Student: A single aromatic residue, a loop phenylalanine, stands out in this site on the anti-sigma factor antagonist from Planctomycetia.

The target is: MAERQRIAVQIIGEMAVVRFADKKIIDSSNIEDMGDEMLSIVTGDHIKHVLLNFDGVEFMSSAALNKLINMDREVKKVGGVLRLCNLRAEILEVFTLTRLNRVFDIRKTESEALKAFGVTV

The starting minibinder is: GPMTIEEFLESFYVFISLYRENGLVSQPDFEKNIRKHVRIFLKMDGLEDKIDEDELVEASIKYLRQ

Predicted structure:
Amino acid sequence: MAERQRIAVQIIGEMAVVRFADKKIIDSSNIEDMGDEMLSIVTGDHIKHVLLNFDGVEFMSSAALNKLINMDREVKKVGGVLRLCNLRAEILEVFTLTRLNRVFDIRKTESEALKAFGVTV
Amino acid sequence: GPMTIEEFLESFYVFISLYRENGLVSQPDFEKNIRKHVRIFLKMDGLEDKIDEDELVEASIKYLRQ
Repeated sequence: MAERQRIAVQIIGEMAVVRFADKKIIDSSNIEDMGDEMLSIVTGDHIKHVLLNFDGVEFMSSAALNKLINMDREVKKVGGVLRLCNLRAEILEVFTLTRLNRVFDIRKTESEALKAFGVTV
Repeated sequence: GPMTIEEFLESFYVFISLYRENGLVSQPDFEKNIRKHVRIFLKMDGLEDKIDEDELVEASIKYLRQ
């Protein structure tokens, strides 16, 4: 298995913190790879509590957002929890309009998200 | 490679369907919010010059109301 190219994963206890390599998540093949790499946290690492940290991400295509929905569904299937943090305002507006903020547990900062997972910050 | 129009529409309609799932079609600002959503997504994917905003708004509303 090749090293993860689209995401960096930090393990903290029984959870993972995910950071994204790209400032703009727009390329179709990179988005497919990103989706597969995120899912491998659950299927390969057997981690079911995941934080996606969007710090440094300036833009995402709609296909990238669709991968987030799939990730959330897969995490829920194994009884885990997915949280998002550091989403830029333009993306948060879309989440609010579509009620994705009711689907995803979105926190403003990584520190706040880690507290929600019960991790001392 | 770059996202095709077909790939965009497939992803876009996944997000649009969440309006039905979350009871948003009956909300008073539904059509205004659909237009906002369409505009944001076209801009995000760089397709505002290739897909007509008004046509996609109308198609989205028809899709959600059937």

Tutor: All structures and outcomes here are computed, not measured. Each trial changes the baseline, the best binder so far, and only improvements carry forward.

Student: Does N33F/F41H reduce the binder's affinity?

Tutor: No, predicted affinity seems steady. Binder residue 33 trades target Leu97 for Arg99. His41 gives up packing on target Leu65 and Val94 but hydrogen-bonds to Ser62, which may compensate.

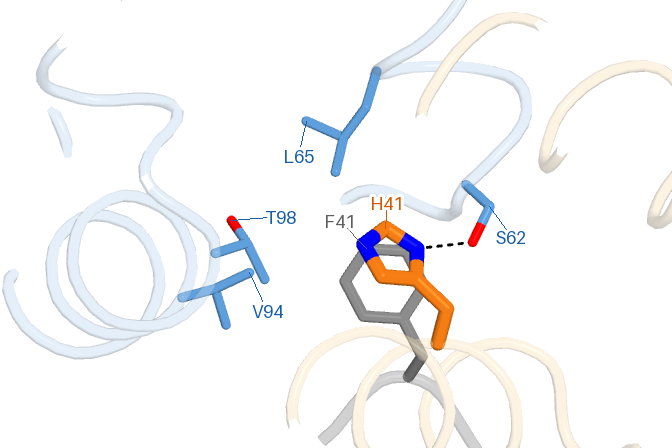
F41H, with the old side chain gray, the new one orange, and target Ser62, Leu65 and Val94 blue. Throughout, dashed lines are the polar contacts of just the one model drawn; only those that persist from model to model count as bonds in the text.

Student: Is the binder worse after N33D/M44G?

Tutor: Yes, it is predicted to bind worse, with no reliable pose. Glycine removes the side chain that lay against target Met60, Ser61 and Leu65, while aspartate adds charge where Asn33 met target Leu97. Either could hurt.

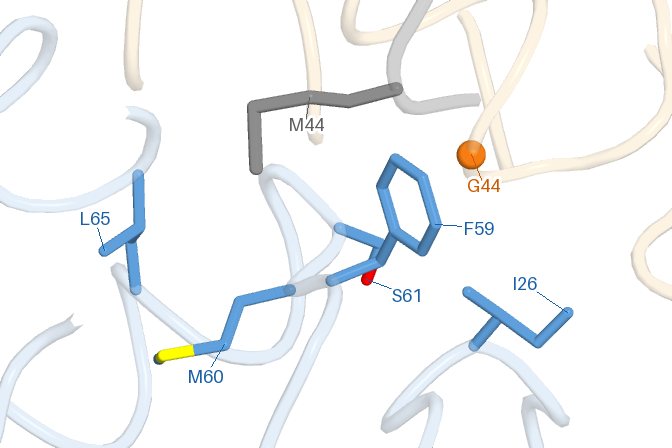
M44G beside target Met60, Ser61 and Leu65.

Student: Does S11A/L18I cost us anything?

Tutor: Yes, predicted binding weakens, and placement becomes uncertain. The binder loses a hydroxyl beside target Ser62, and isoleucine's earlier branching may fit target Leu100 less well.

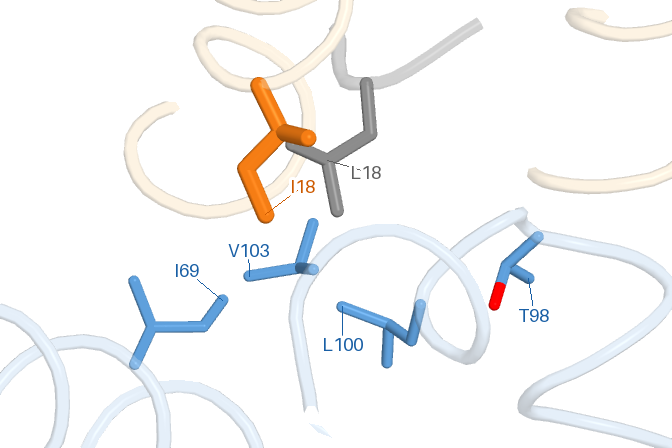
L18I near target Ile69, Thr98 and Leu100.

Student: What is the expected effect of G1K/P2F?

Tutor: Essentially none. The binder's first residue loses its backbone hydrogen bonds to target Asp27 and Ser28, perhaps offset by Phe2 settling against target Ile26.

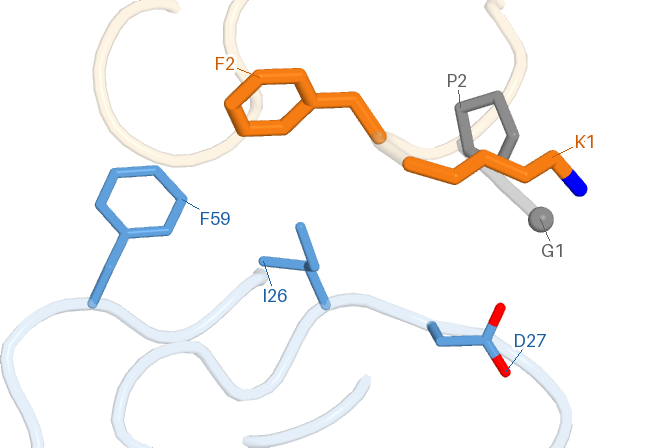
G1K/P2F near target Ile26 and Asp27, with the old binder overlaid on the new pose.

Student: How does binding shift with F15E/H37K?

Tutor: It shifts downward in the prediction, without a dependable pose. Binder Phe15 touched target Leu65, Asn66, Ile69 and Leu100, a mostly greasy patch that probably disfavors charge. Replacing His37, which met target Thr98, may also contribute.

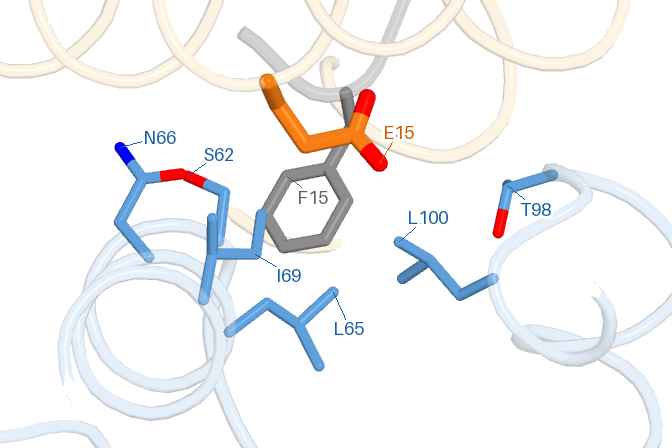
F15E among target Leu65, Asn66, Ile69 and Leu100.

Student: Should F15L/M44Q be avoided?

Tutor: No, it greatly boosts predicted binding and becomes the baseline. Leu15 covers target Ser62 and Leu65, a smaller footprint than phenylalanine's. Gln44 exchanges methionine's contacts for packing on target Phe59 and a hydrogen bond to Met60's backbone, although binder Asp45 stops bonding to target Ser62. Leucine may fit more easily, and an amide suits exposed loop backbone, but neither change is isolated.

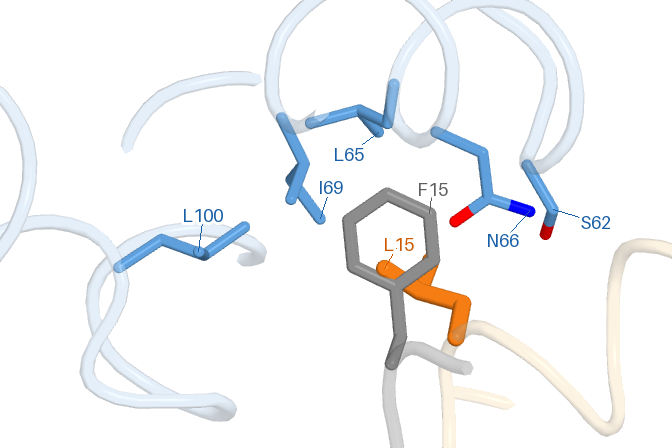
F15L beside target Ser62 and Leu65.

Student: Does P2R/L18R reduce affinity?

Tutor: Yes, predicted affinity decreases. Arg2 reaches target Ile26, and Arg18 keeps leucine's contacts while bonding to target Thr98's backbone. However, binder Asn22 loses its own bond to that backbone, and Gly1 its bond to target Ser29, so the exchange may be unfavorable.

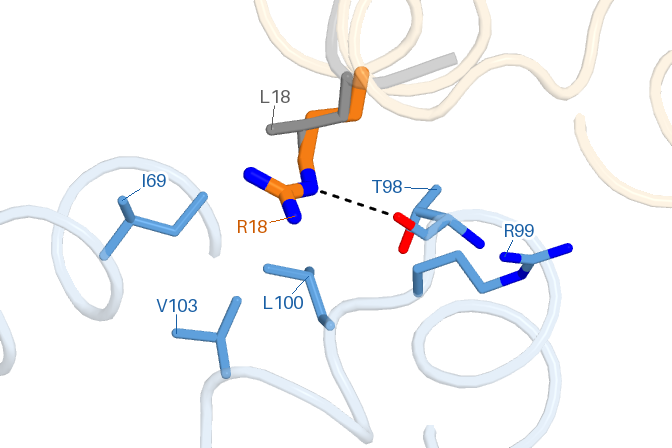
L18R beside target Thr98, Arg99 and Leu100.

Student: Is the binder worse after V14F/N33F?

Tutor: Yes, far worse in the prediction, with no trustworthy pose. Rings replace smaller groups against target Asn66 and Leu97. N33F was tolerated earlier in different company, so crowding at binder position 14 seems the likelier cause.

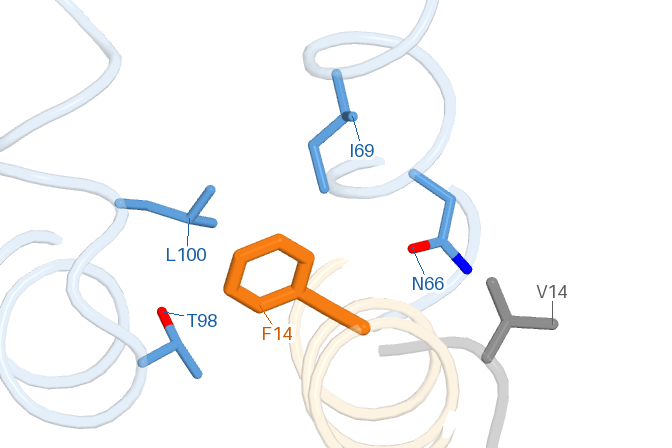
V14F near target Asn66 and Ile69, with the variant overlaid on the earlier pose.

Student: Does Y19F/I40V cost us anything?

Tutor: Yes, much of the predicted binding is lost. Without its hydroxyl, binder residue 19 only grazes target Leu97 and Thr98, and the shorter Val40 keeps target Val94 but loses Glu93. Binder Leu18 and Leu24 also leave target Thr98, suggesting that this whole patch loosens.

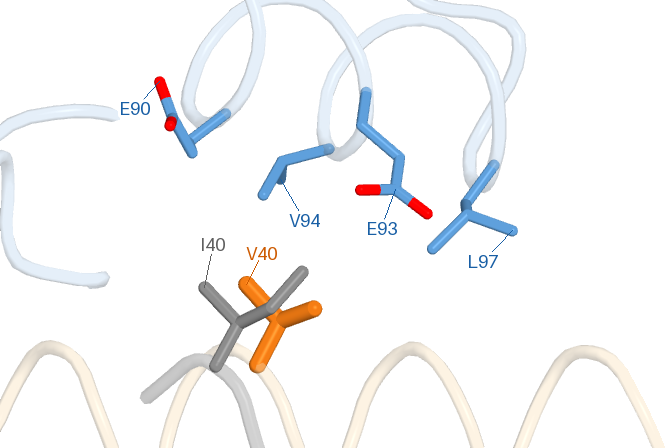
I40V beside target Glu93 and Val94.

Student: What is the expected effect of S11T/D45E?

Tutor: It is expected to diminish binding sharply, and no clear pose emerges. Binder Ser11 sat against target Ser62 and Ala63, where threonine's extra methyl may not fit. Asp45 only brushed the target, though lengthening it could matter too.

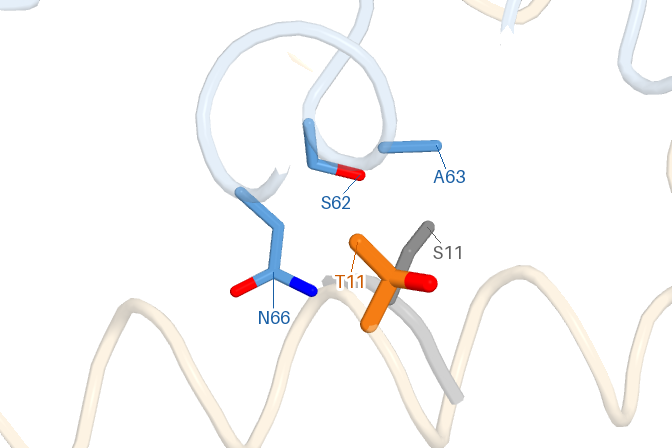
S11T beside target Ser62, Ala63 and Asn66.

Student: How does binding shift with E7D/D45E?

Tutor: Predicted binding shifts far downward. Both charges are preserved, binder residue 7 still skims target Ser28, and Glu45 gains packing on target Ser61. The contacts don't explain the drop.

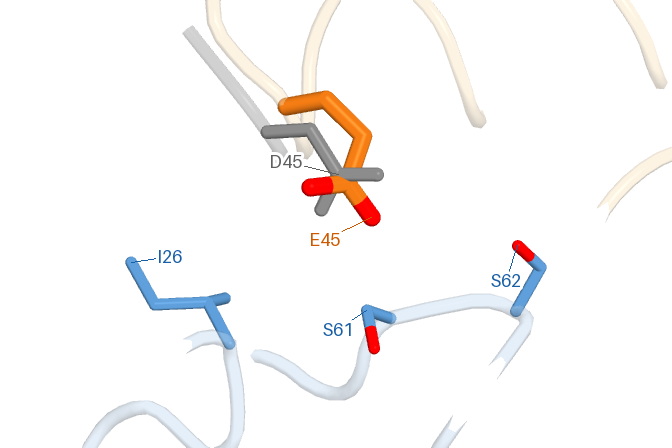
D45E near target Ile26, Ser61 and Ser62.

Student: Should F12L/F41Y be avoided?

Tutor: Yes, predicted binding drops steeply, leaving the pose unresolved. Binder Phe41 nestled among target Ser61, Ser62, Leu65 and Val94, where an added hydroxyl may be hard to bury. Phe12 hardly reached the target but might support the binder's fold.

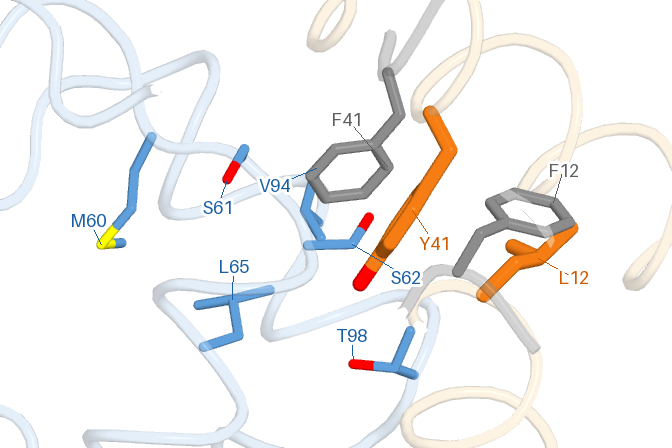
F12L/F41Y with target Ser61, Ser62, Leu65 and Val94.

Student: Does F12V/L24Y reduce affinity?

Tutor: Yes, modelled affinity decreases greatly, and the pose moves. Val12 has no consistent target contact, while Tyr24 keeps target Arg99 but loses Thr98. Binder Ser11's backbone bond to target Asn66 also goes, and new packing on target Ile69 apparently cannot compensate.

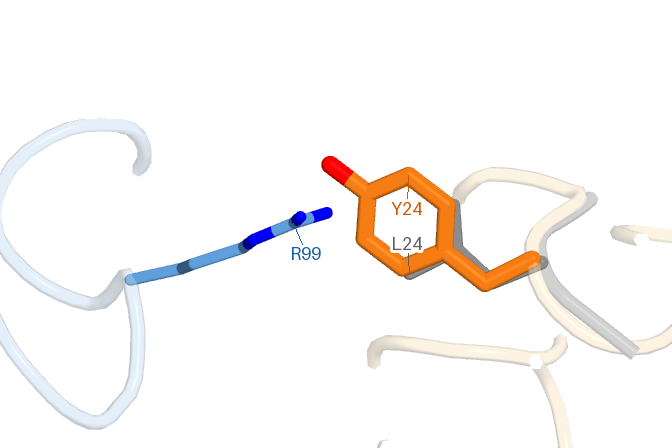
L24Y beside target Arg99, with the old binder overlaid on the new pose.

Student: Is the binder worse after L24N/Q44V?

Tutor: Yes, it is predicted to bind far worse and cannot be placed reliably. Valine cannot reproduce glutamine's side-chain hydrogen bond to target Met60, and asparagine offers less greasy surface to target Thr98 and Arg99.

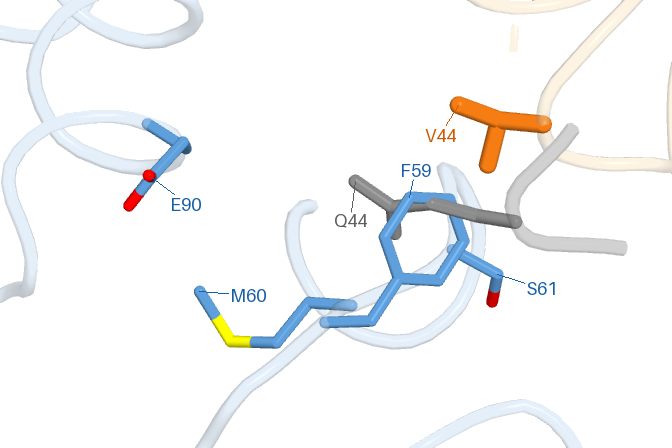
Q44V beside target Phe59 and Met60.

Student: Does F12Y/L15Q cost us anything?

Tutor: Yes, the predicted loss is large. Binder residue 12 stays peripheral. Gln15 retains leucine's contacts and bonds to target Ser62's backbone, but binder Phe41 loses target Leu65. Burying an amide there may cost more than the bond repays.

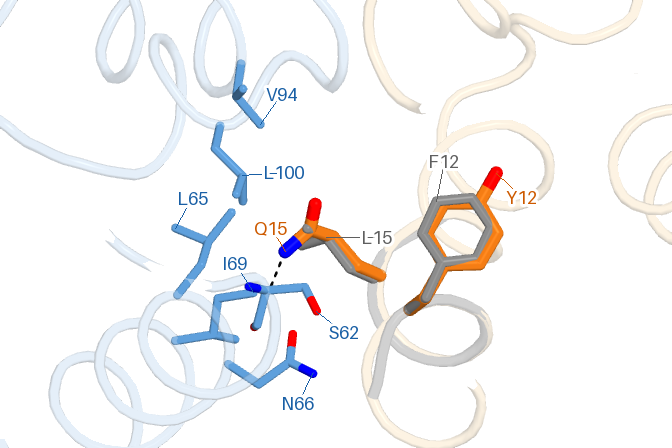
F12Y/L15Q near target Ser62 and Leu65.

Student: What is the expected effect of G1Q/Y19F?

Tutor: It is expected to diminish binding greatly. Gln1 keeps backbone bonds to target Asp27 and Ser28 but not Ser29. Phe19 holds target Thr98 but loses Leu97, and binder Phe41 leaves target Leu65, suggesting looser packing.

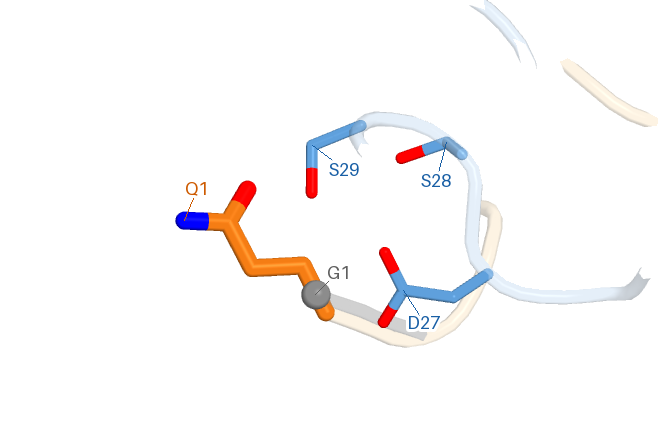
G1Q beside target Asp27, Ser28 and Ser29.

Student: How does binding shift with V14E/Y19F?

Tutor: It shifts far downward in the prediction. Glu14 meets target Asn66 as valine did, while Phe19 largely withdraws from target Leu97 and Thr98. Three pairings containing Y19F have now fared badly, which implicates the hydroxyl without isolating it.

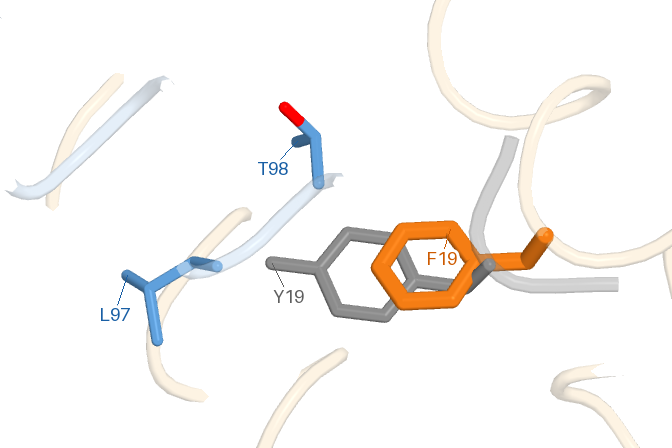
Y19F beside target Leu97 and Thr98.

Student: Should G1Q/V14K be avoided?

Tutor: Not necessarily; it is predicted to be neutral. Lys14 preserves the packing on target Asn66. Gln1 loses the backbone bonds to target Asp27, Ser28 and Ser29, so those appear dispensable.

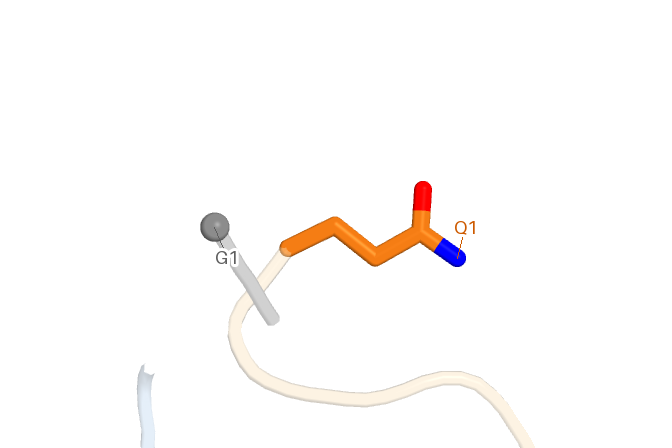
G1Q, with the old binder overlaid on the new pose and no target residue close enough to draw.

Student: Does S11G/V14I reduce affinity?

Tutor: No, predicted affinity increases, making this the baseline. Gly11 sheds serine's packing on target Ser62 and Ala63 but keeps the backbone bond to Asn66. Ile14 still rests on that asparagine, and binder Glu7 gains a hydrogen bond to target Ser28 as Met3 leaves it. Glycine may ease a close approach while isoleucine adds surface, but the credit cannot be divided.

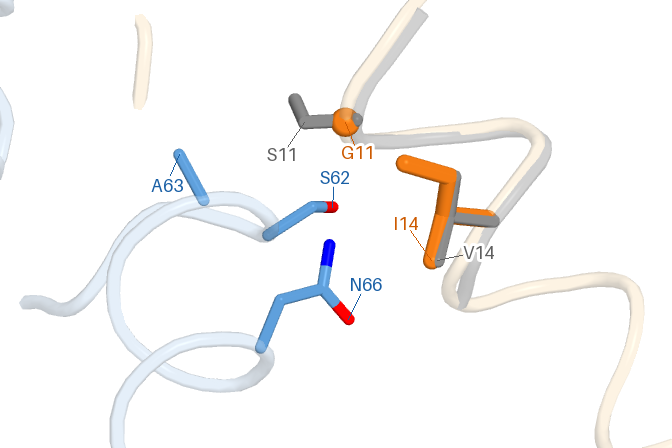
S11G/V14I beside target Ser62, Ala63 and Asn66.

Student: Which design is best overall?

Tutor: The one carrying S11G/V14I/F15L/M44Q, with a confidently modelled interface and far better predicted binding than the start.

Its sequence is: GPMTIEEFLEGFYILISLYRENGLVSQPDFEKNIRKHVRIFLKQDGLEDKIDEDELVEASIKYLRQ

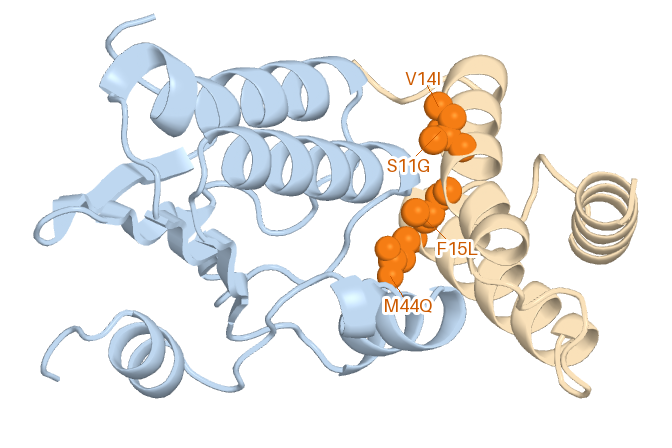
The final complex, with the target pale blue, the binder pale orange, and side chains differing from the start as orange spheres.

Student: What does this target want from a binder?

Tutor: The predictions favor a hydrophobic center, with binder Leu15 and Phe41 against target Ser62 and Leu65, and Ile40 against target Glu93 and Val94. Beside it, binder Leu18, Tyr19 and Leu24 cover the target stretch from Leu97 to Leu100. Amides suit the loop backbones, with Gln44 bonding to target Met60 and Asn22 to target Thr98. Facing target Asn66, glycine at binder position 11 paired with isoleucine at 14 does best, while the binder's tip tolerates some variation.

The predictions disfavor charged or polar side chains at binder position 15, phenylalanine at 14 or 19, glycine or valine at 44, glutamate at 45, and replacing Phe12. Every change came paired with another, so each of these preferences remains an inference.